# Shaping a minibinder for the Kazrin SAM domain

This site posed a problem of mixed chemistry. Nonpolar side chains lay exposed beside backbone carbonyls and polar groups, so a binder had to cover an oily surface while replacing the hydrogen bonds of the water it displaced. The target was the SAM domain of mouse Kazrin, and the binder was a 93-residue miniprotein. All structures and outcomes here were computed, with no affinity measurements behind them.

Target sequence: WTNQRVLKWVRDIDLKEYADNLTNSGVHGAVLVLEPTFNAEAMATALGIPSGKHILRRHLAEEMSTIF

Starting binder: SPTRRDLARAVVRSLVAEARRRGLPDIARTGENFLRGLAAGEDSQTIFDALVDGMAPYTDELRPIKAALLRRHRGNPPVAKHINLIFMFMIPN

Predicted starting complex, target first:
């Protein structure tokens, strides 16, 4: 159920069109809290945000820096 | 700089200390179990899910604990941010 909180957070930061990609990505609450190598790039990849969508990737990185 | 594991350890240690000061042994024990699993190298998802599940009955008690931790660590932004992250899972709203 910690996965549900990550999905809610993704929707709350206006990335809802990518939220369903997390379901099978292996990203869950413990990864966000404990994983030493997890970062905004890894999150963007898990969300399936294309590398060419620079504005969206920057938005994600900014939102992650607020809480991570 | 501290790792996410270092930050989580610091937050949960502070949470356990605060729960003990408030006479809340079930909250303290739940936090202690997480710290023990973390030190033993147990599966991260297993121990974090157990932490969150064990805290679920204590939302009313956890709100003032969160506030006290944020106050205590306000001079340490990485710890303060990790407090908010962990409590996002432990307090439903």

In the starting model, the binder's F48, L85, I86 and F89 surrounded the target's V33. The binder's R4 and K81 hydrogen-bonded to exposed target backbone, while its Q45 and D49 bonded to the target's H28 and T2. Each candidate was made from, and compared with, the current lead, initially this starting design. Mutations always refer to the binder.

## Helices 3 and 5 around the target's V33

With Q45H, D49H and L85Y, the modelled interface deteriorated sharply. No reliable binding pose emerged. In the current lead, Q45 and D49 had hydrogen-bonded to the target's H28 and T2, and L85 had rested against its V33 and F68. Tyrosine may have been too bulky for that nonpolar seat, although the two histidines could also have been responsible.

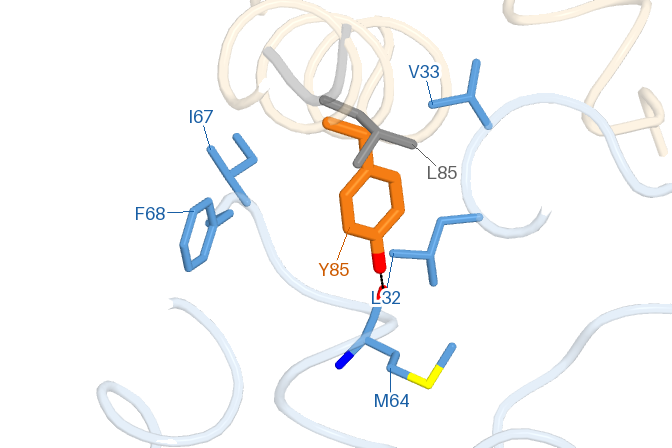
L85Y near the target's L32, V33, I67 and F68, with the old side chain gray, the new one orange and target residues blue. These views use one predicted model apiece and draw its polar contacts as dashes; the discussion ignores those that don't recur across predictions.

S44T, F89Y and I91M were together predicted to be harmful. Again the binder's placement was uncertain. S44 had only grazed the target, and I91 had bonded through its backbone, but F89 had nestled among the target's T2, R5, V6, G29 and V33. A hydroxyl added to such an enclosed ring might lack room or a partner, making F89Y a plausible but unproven cause.

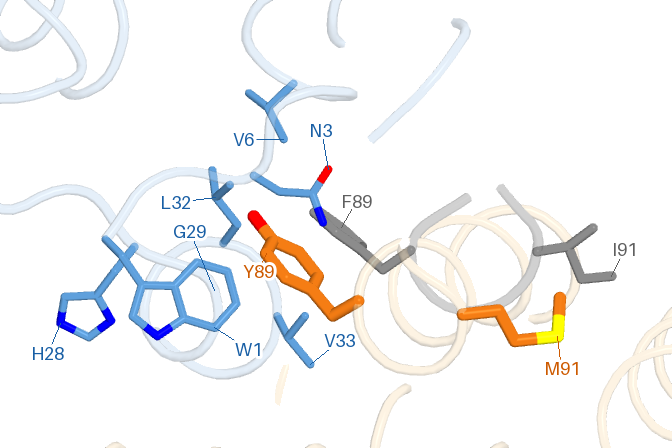
F89Y and I91M with the target's W1, N3, V6, G29 and V33.

For L85M with F89N, the predicted effect was strongly negative. Both helix 5 residues had covered the target's V33, and without them the complex could not be modelled with confidence. Methionine remains nonpolar, but asparagine is small and polar, so it probably filled the space of the phenyl ring poorly.

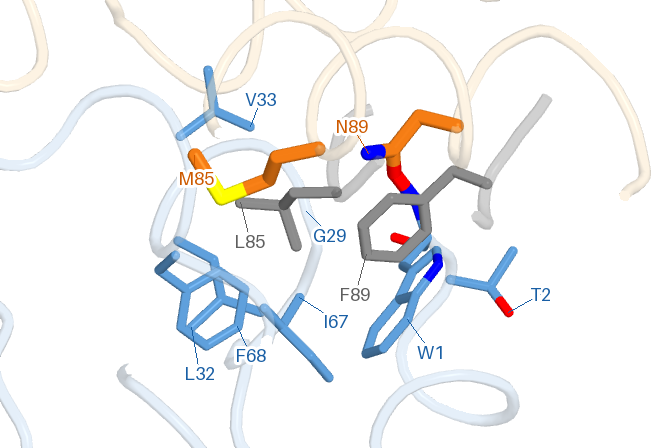
F89N and L85M beside the target's T2, G29, V33 and F68.

## The interface rim, from helix 1 to the binder's tail

R4K paired with F48L made the modelled interface deteriorate. In helix 1, K4 reproduced the arginine's hydrogen bonds to the backbone of the target's L32, E35 and F38. In helix 3, L48 still touched the target's G29, A30 and V33 but no longer reached T2, which the binder's V52 also lost. Small packing gains elsewhere did not compensate, and the smaller side chain at 48 seemed the likelier cost.

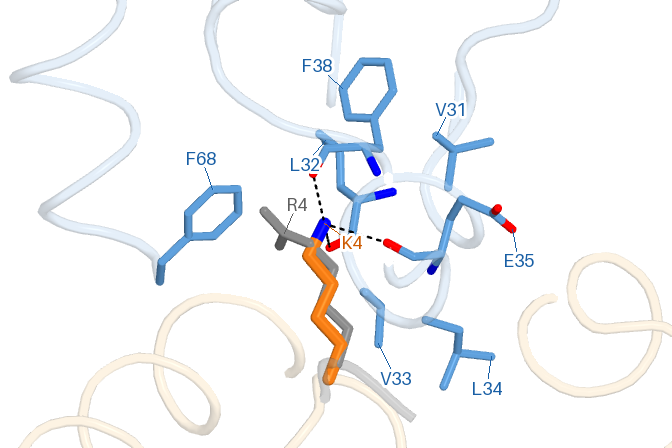
R4K alongside the target's L32, E35 and F38.

The predicted effect of H82I and P92Y was negative. H82 in helix 5 had both touched the target's V33 and hydrogen-bonded to its backbone, whereas isoleucine, which has no side-chain donor, made no lasting contact. In the tail, Y92 leaned against the target's R5 but gave up the proline's backbone hydrogen bond to it. Either lost bond could have contributed.

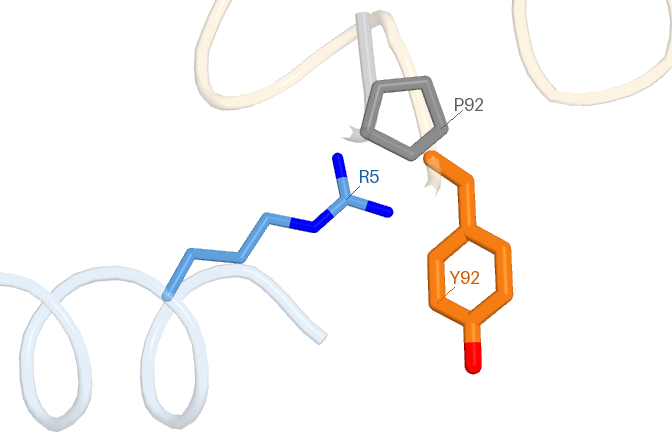
P92Y next to the target's R5.

A candidate carrying S44V and K81N had a negative predicted effect. Its pose was unresolved. S44 had been marginal, but K81 in helix 5 had bonded to the backbone of the target's S65 and F68. Carbonyls at the end of a helix welcome a positive charge, and asparagine probably lacked both the charge and the reach to serve them.

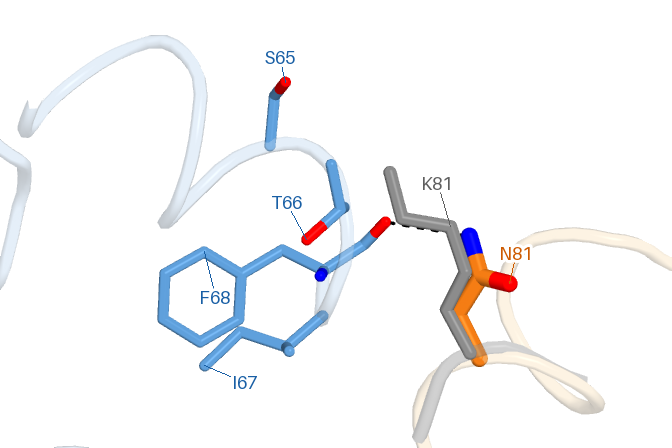
K81N by the target's S65, T66, I67 and F68.

D49E, P77E and N93S were jointly predicted to be helpful. This candidate became the current lead. E49 actually lost the aspartate's hydrogen bond to the target's T2, and positions 77 and 93 had no stable contact before or after. The gains lay elsewhere, as the binder's R4, K81 and L85 newly met the target's F38, T66 and I67, respectively. The binder may have settled differently, but the contacts did not reveal which mutation was responsible.

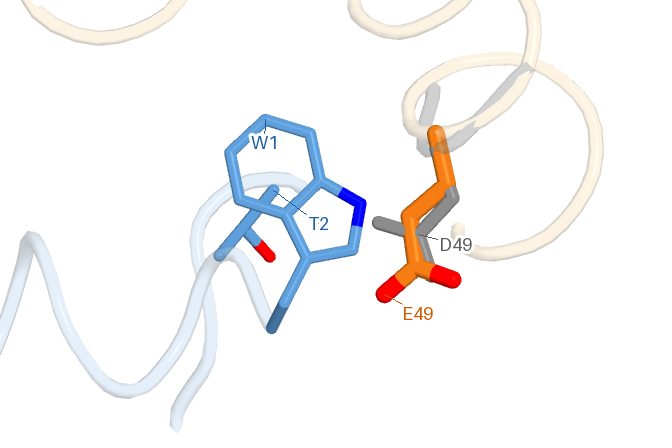
D49E near the target's W1 and T2.

## The target's exposed backbone and its nonpolar neighbours

Combining R4N with K81E was predicted to be very harmful. It removed the positive groups that had bonded to the target's backbone around L32, E35 and F38 and at S65 and F68, and no convincing pose remained. Asparagine was probably too short to reach, while glutamate would be expected to repel carbonyl oxygens.

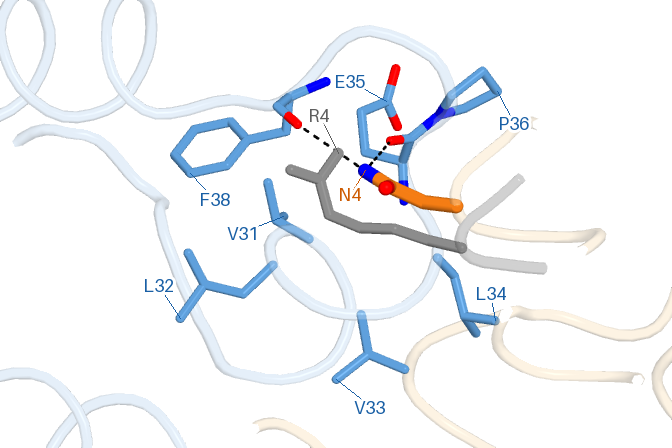
R4N with the target's L32, V33, E35 and F38.

With A8G and K81R, the modelled interface deteriorated. R81 kept the bond to the target's F68 backbone but lost the one to S65, along with contact at T66 and I67. G8 gave up alanine's faint touch on the target's V33 and L34, and the binder's R4 slipped away from V33 and F68. Glycine may have loosened helix 1, and positive charge alone did not reproduce the lysine's fit.

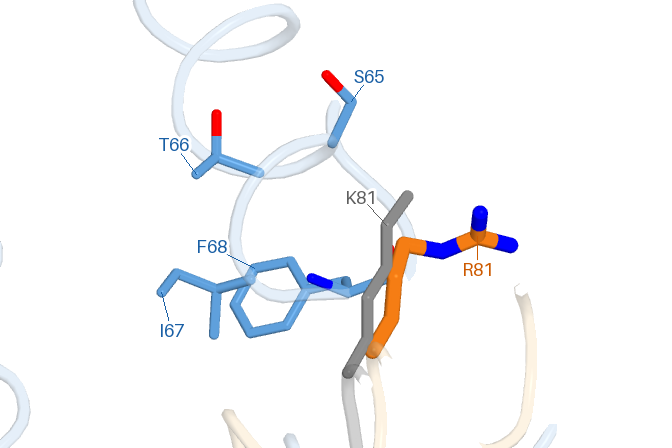
K81R beside the target's S65, T66, I67 and F68.

E49Q and L85Y had a strongly negative predicted effect. The model offered no dependable pose. E49 had only brushed the target's W1 and T2, whereas L85 had sat among its L32, V33, I67 and F68. Tyrosine at 85 had now accompanied a large setback with different partners, strengthening the suspicion that it crowded this hollow.

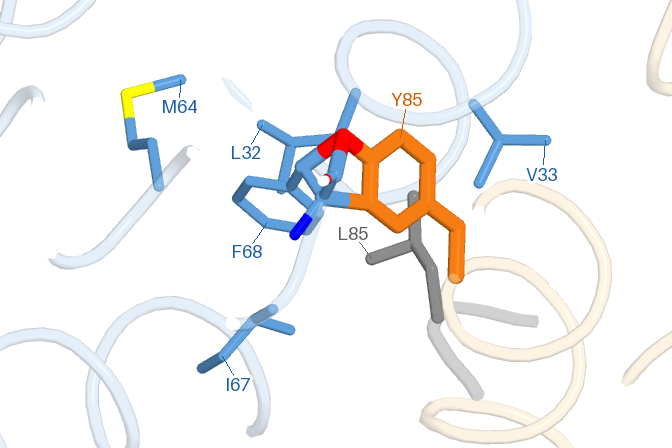
L85Y among the target's L32, V33, I67 and F68.

The pair A8M and P92D was predicted to be harmful. M8 reached further onto the target's V33 and L34, D92 formed a backbone hydrogen bond to the target's R5, and the binder's E49 bonded to T2. However, the binder's R5 and F34 lost the target's L34, and its I86 lost V33. The longer methionine may have displaced neighbours that already covered this patch.

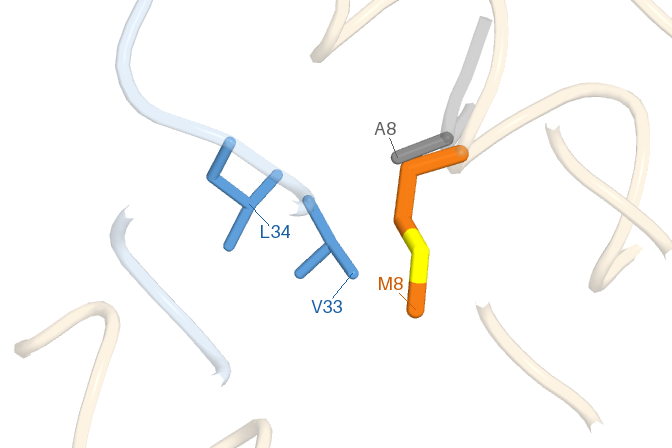
A8M against the target's V33 and L34.

When R4K was combined with I91E, the modelled interface improved. Both mutations entered the current lead. K4 preserved the arginine's backbone hydrogen bonds, and position 91 had no persistent contact either way. Elsewhere, E49 bonded to the target's T2, while M88 and S93 met its R5 and K8, although F48 and L85 each shed some contact. Glutamate might have favored a tail position near those basic target residues. Lysine was evidently tolerated at 4, pointing back to F48L as the earlier liability.

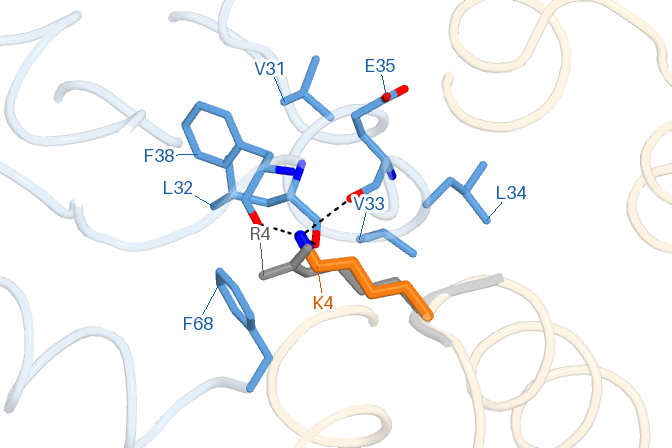
R4K next to the target's L32, E35 and F38.

## The target's L34, H28 and chain ends

F34Y and K81W were predicted to be highly harmful in combination. No trustworthy pose was found. F34 in helix 2 had touched the target's L34, while K81 had bonded to the S65 backbone and lain along T66, I67 and F68. A rigid, uncharged indole was probably a poor substitute for that slender chain, though the hydroxyl added at 34 could not be cleared.

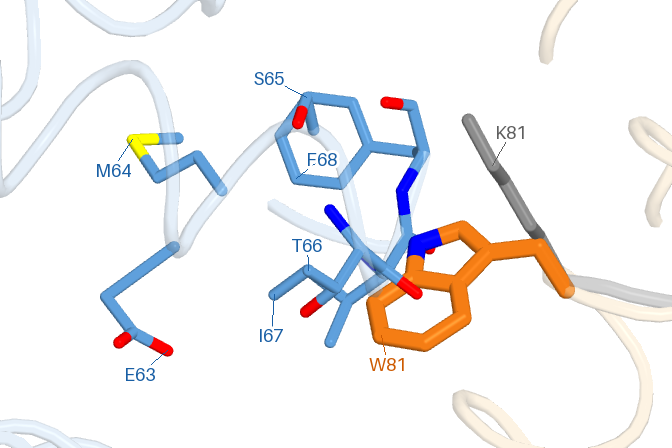
K81W, laid onto the earlier design's pose, with the target's S65, T66, I67 and F68.

The modelled interface deteriorated markedly with R5L and K81I. Position 5 of the binder skimmed the target's L34 both before and after. I81 still touched the target's I67 and F68 but lost the hydrogen bond to S65, and the binder's L85 lost the target's L32. This suggested that nonpolar contact could not replace the lysine's charged tip.

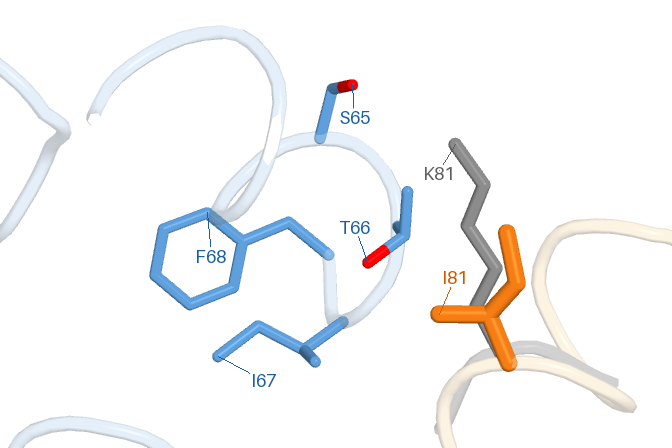
K81I near the target's S65, I67 and F68.

For R5E with Q45R, the predicted effect was positive. Both were carried forward in the current lead. The binder's E5 remained barely in contact with the target's L34, and R45 lay against the target's H28 without the glutamine's hydrogen bond. That bond was apparently dispensable, but the contacts did not explain the gain. A more favorable distribution of charge was one possibility.

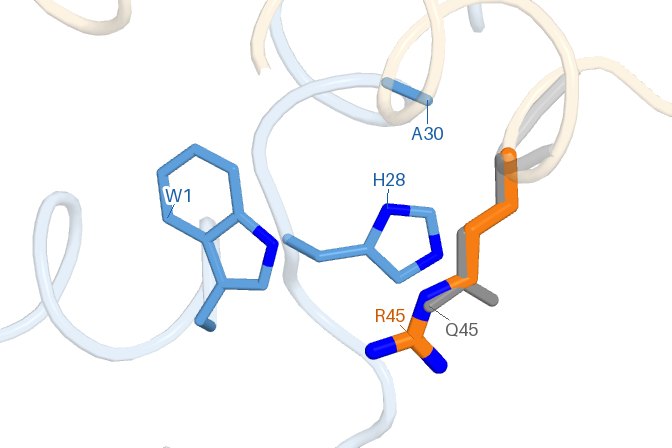
Q45R beside the target's W1, H28 and A30.

F48N together with K81Y was predicted to be severely harmful. The binder no longer had a well-defined pose. F48 had covered the target's G29, A30 and V33, a surface ill suited to a small polar amide, and tyrosine removed the charge that K81 had offered to the target's S65 backbone. Either change might have been enough.

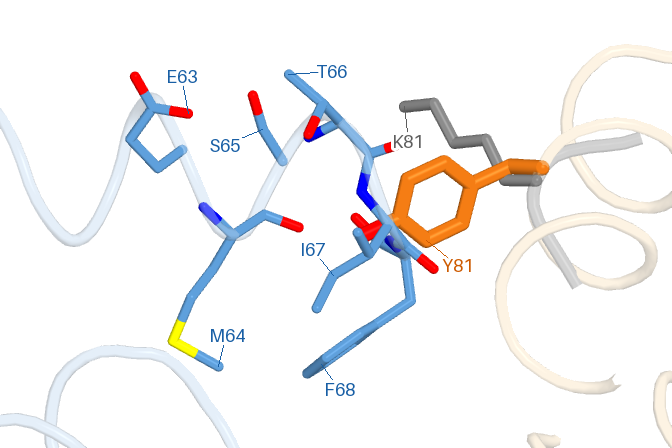
K81Y, laid onto the earlier design's pose, near the target's S65, T66, I67 and F68.

R45V and F89M produced a strongly negative predicted effect. V45 touched the target's H28 and A30. M89 formed a backbone-to-backbone hydrogen bond with the target's W1 and met G29 and L32, but abandoned the ring's contacts with T2, R5, V6 and V33. The binder's E49 also lost its bond to T2. A flexible chain probably could not brace this region as phenylalanine had, though losing R45 may have mattered too.

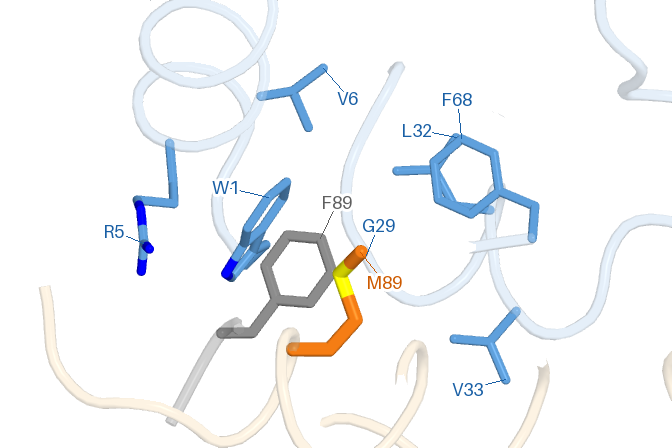
F89M among the target's W1, R5, V6, G29 and V33.

## The assembled interface

The best design overall carried R4K, R5E, Q45R, D49E, P77E, I91E and N93S. Its modelled interface was confidently placed and greatly improved over the start.

Final binder: SPTKEDLARAVVRSLVAEARRRGLPDIARTGENFLRGLAAGEDSRTIFEALVDGMAPYTDELRPIKAALLRRHRGNEPVAKHINLIFMFMEPS

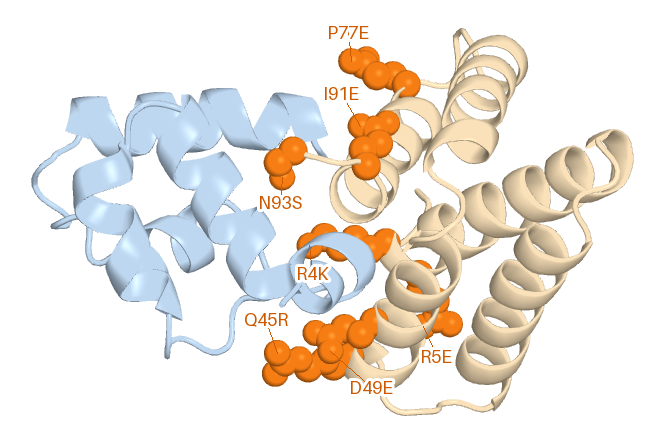
The whole final complex, with the target pale blue, the binder pale orange and side chains that differ from the start as orange spheres.

## What this target asks of a binder

The predictions favored nonpolar cover around the target's V33, supplied by the binder's F48, L85, I86 and F89, with F34 against the target's L34. Phenylalanine at 48 and 89 and leucine at 85 were worth keeping, since every candidate that replaced one lost ground.

They also favored hydrogen-bond donors facing exposed target backbone: lysine or arginine at binder position 4 for L32, E35 and F38, histidine at 82 for V33, and specifically lysine at 81 for S65. The rim allowed more freedom, accepting arginine at 45 beside the target's H28, glutamate at 49 beside T2, and glutamates at 5, 77 and 91.

Because mutations always came in groups, individual preferences remained inferences. On that basis, the predictions argued against replacing K81, removing the long basic side chain at 4, putting tyrosine at 85, or making 48 and 89 smaller or more polar, even in exchange for new contacts nearby.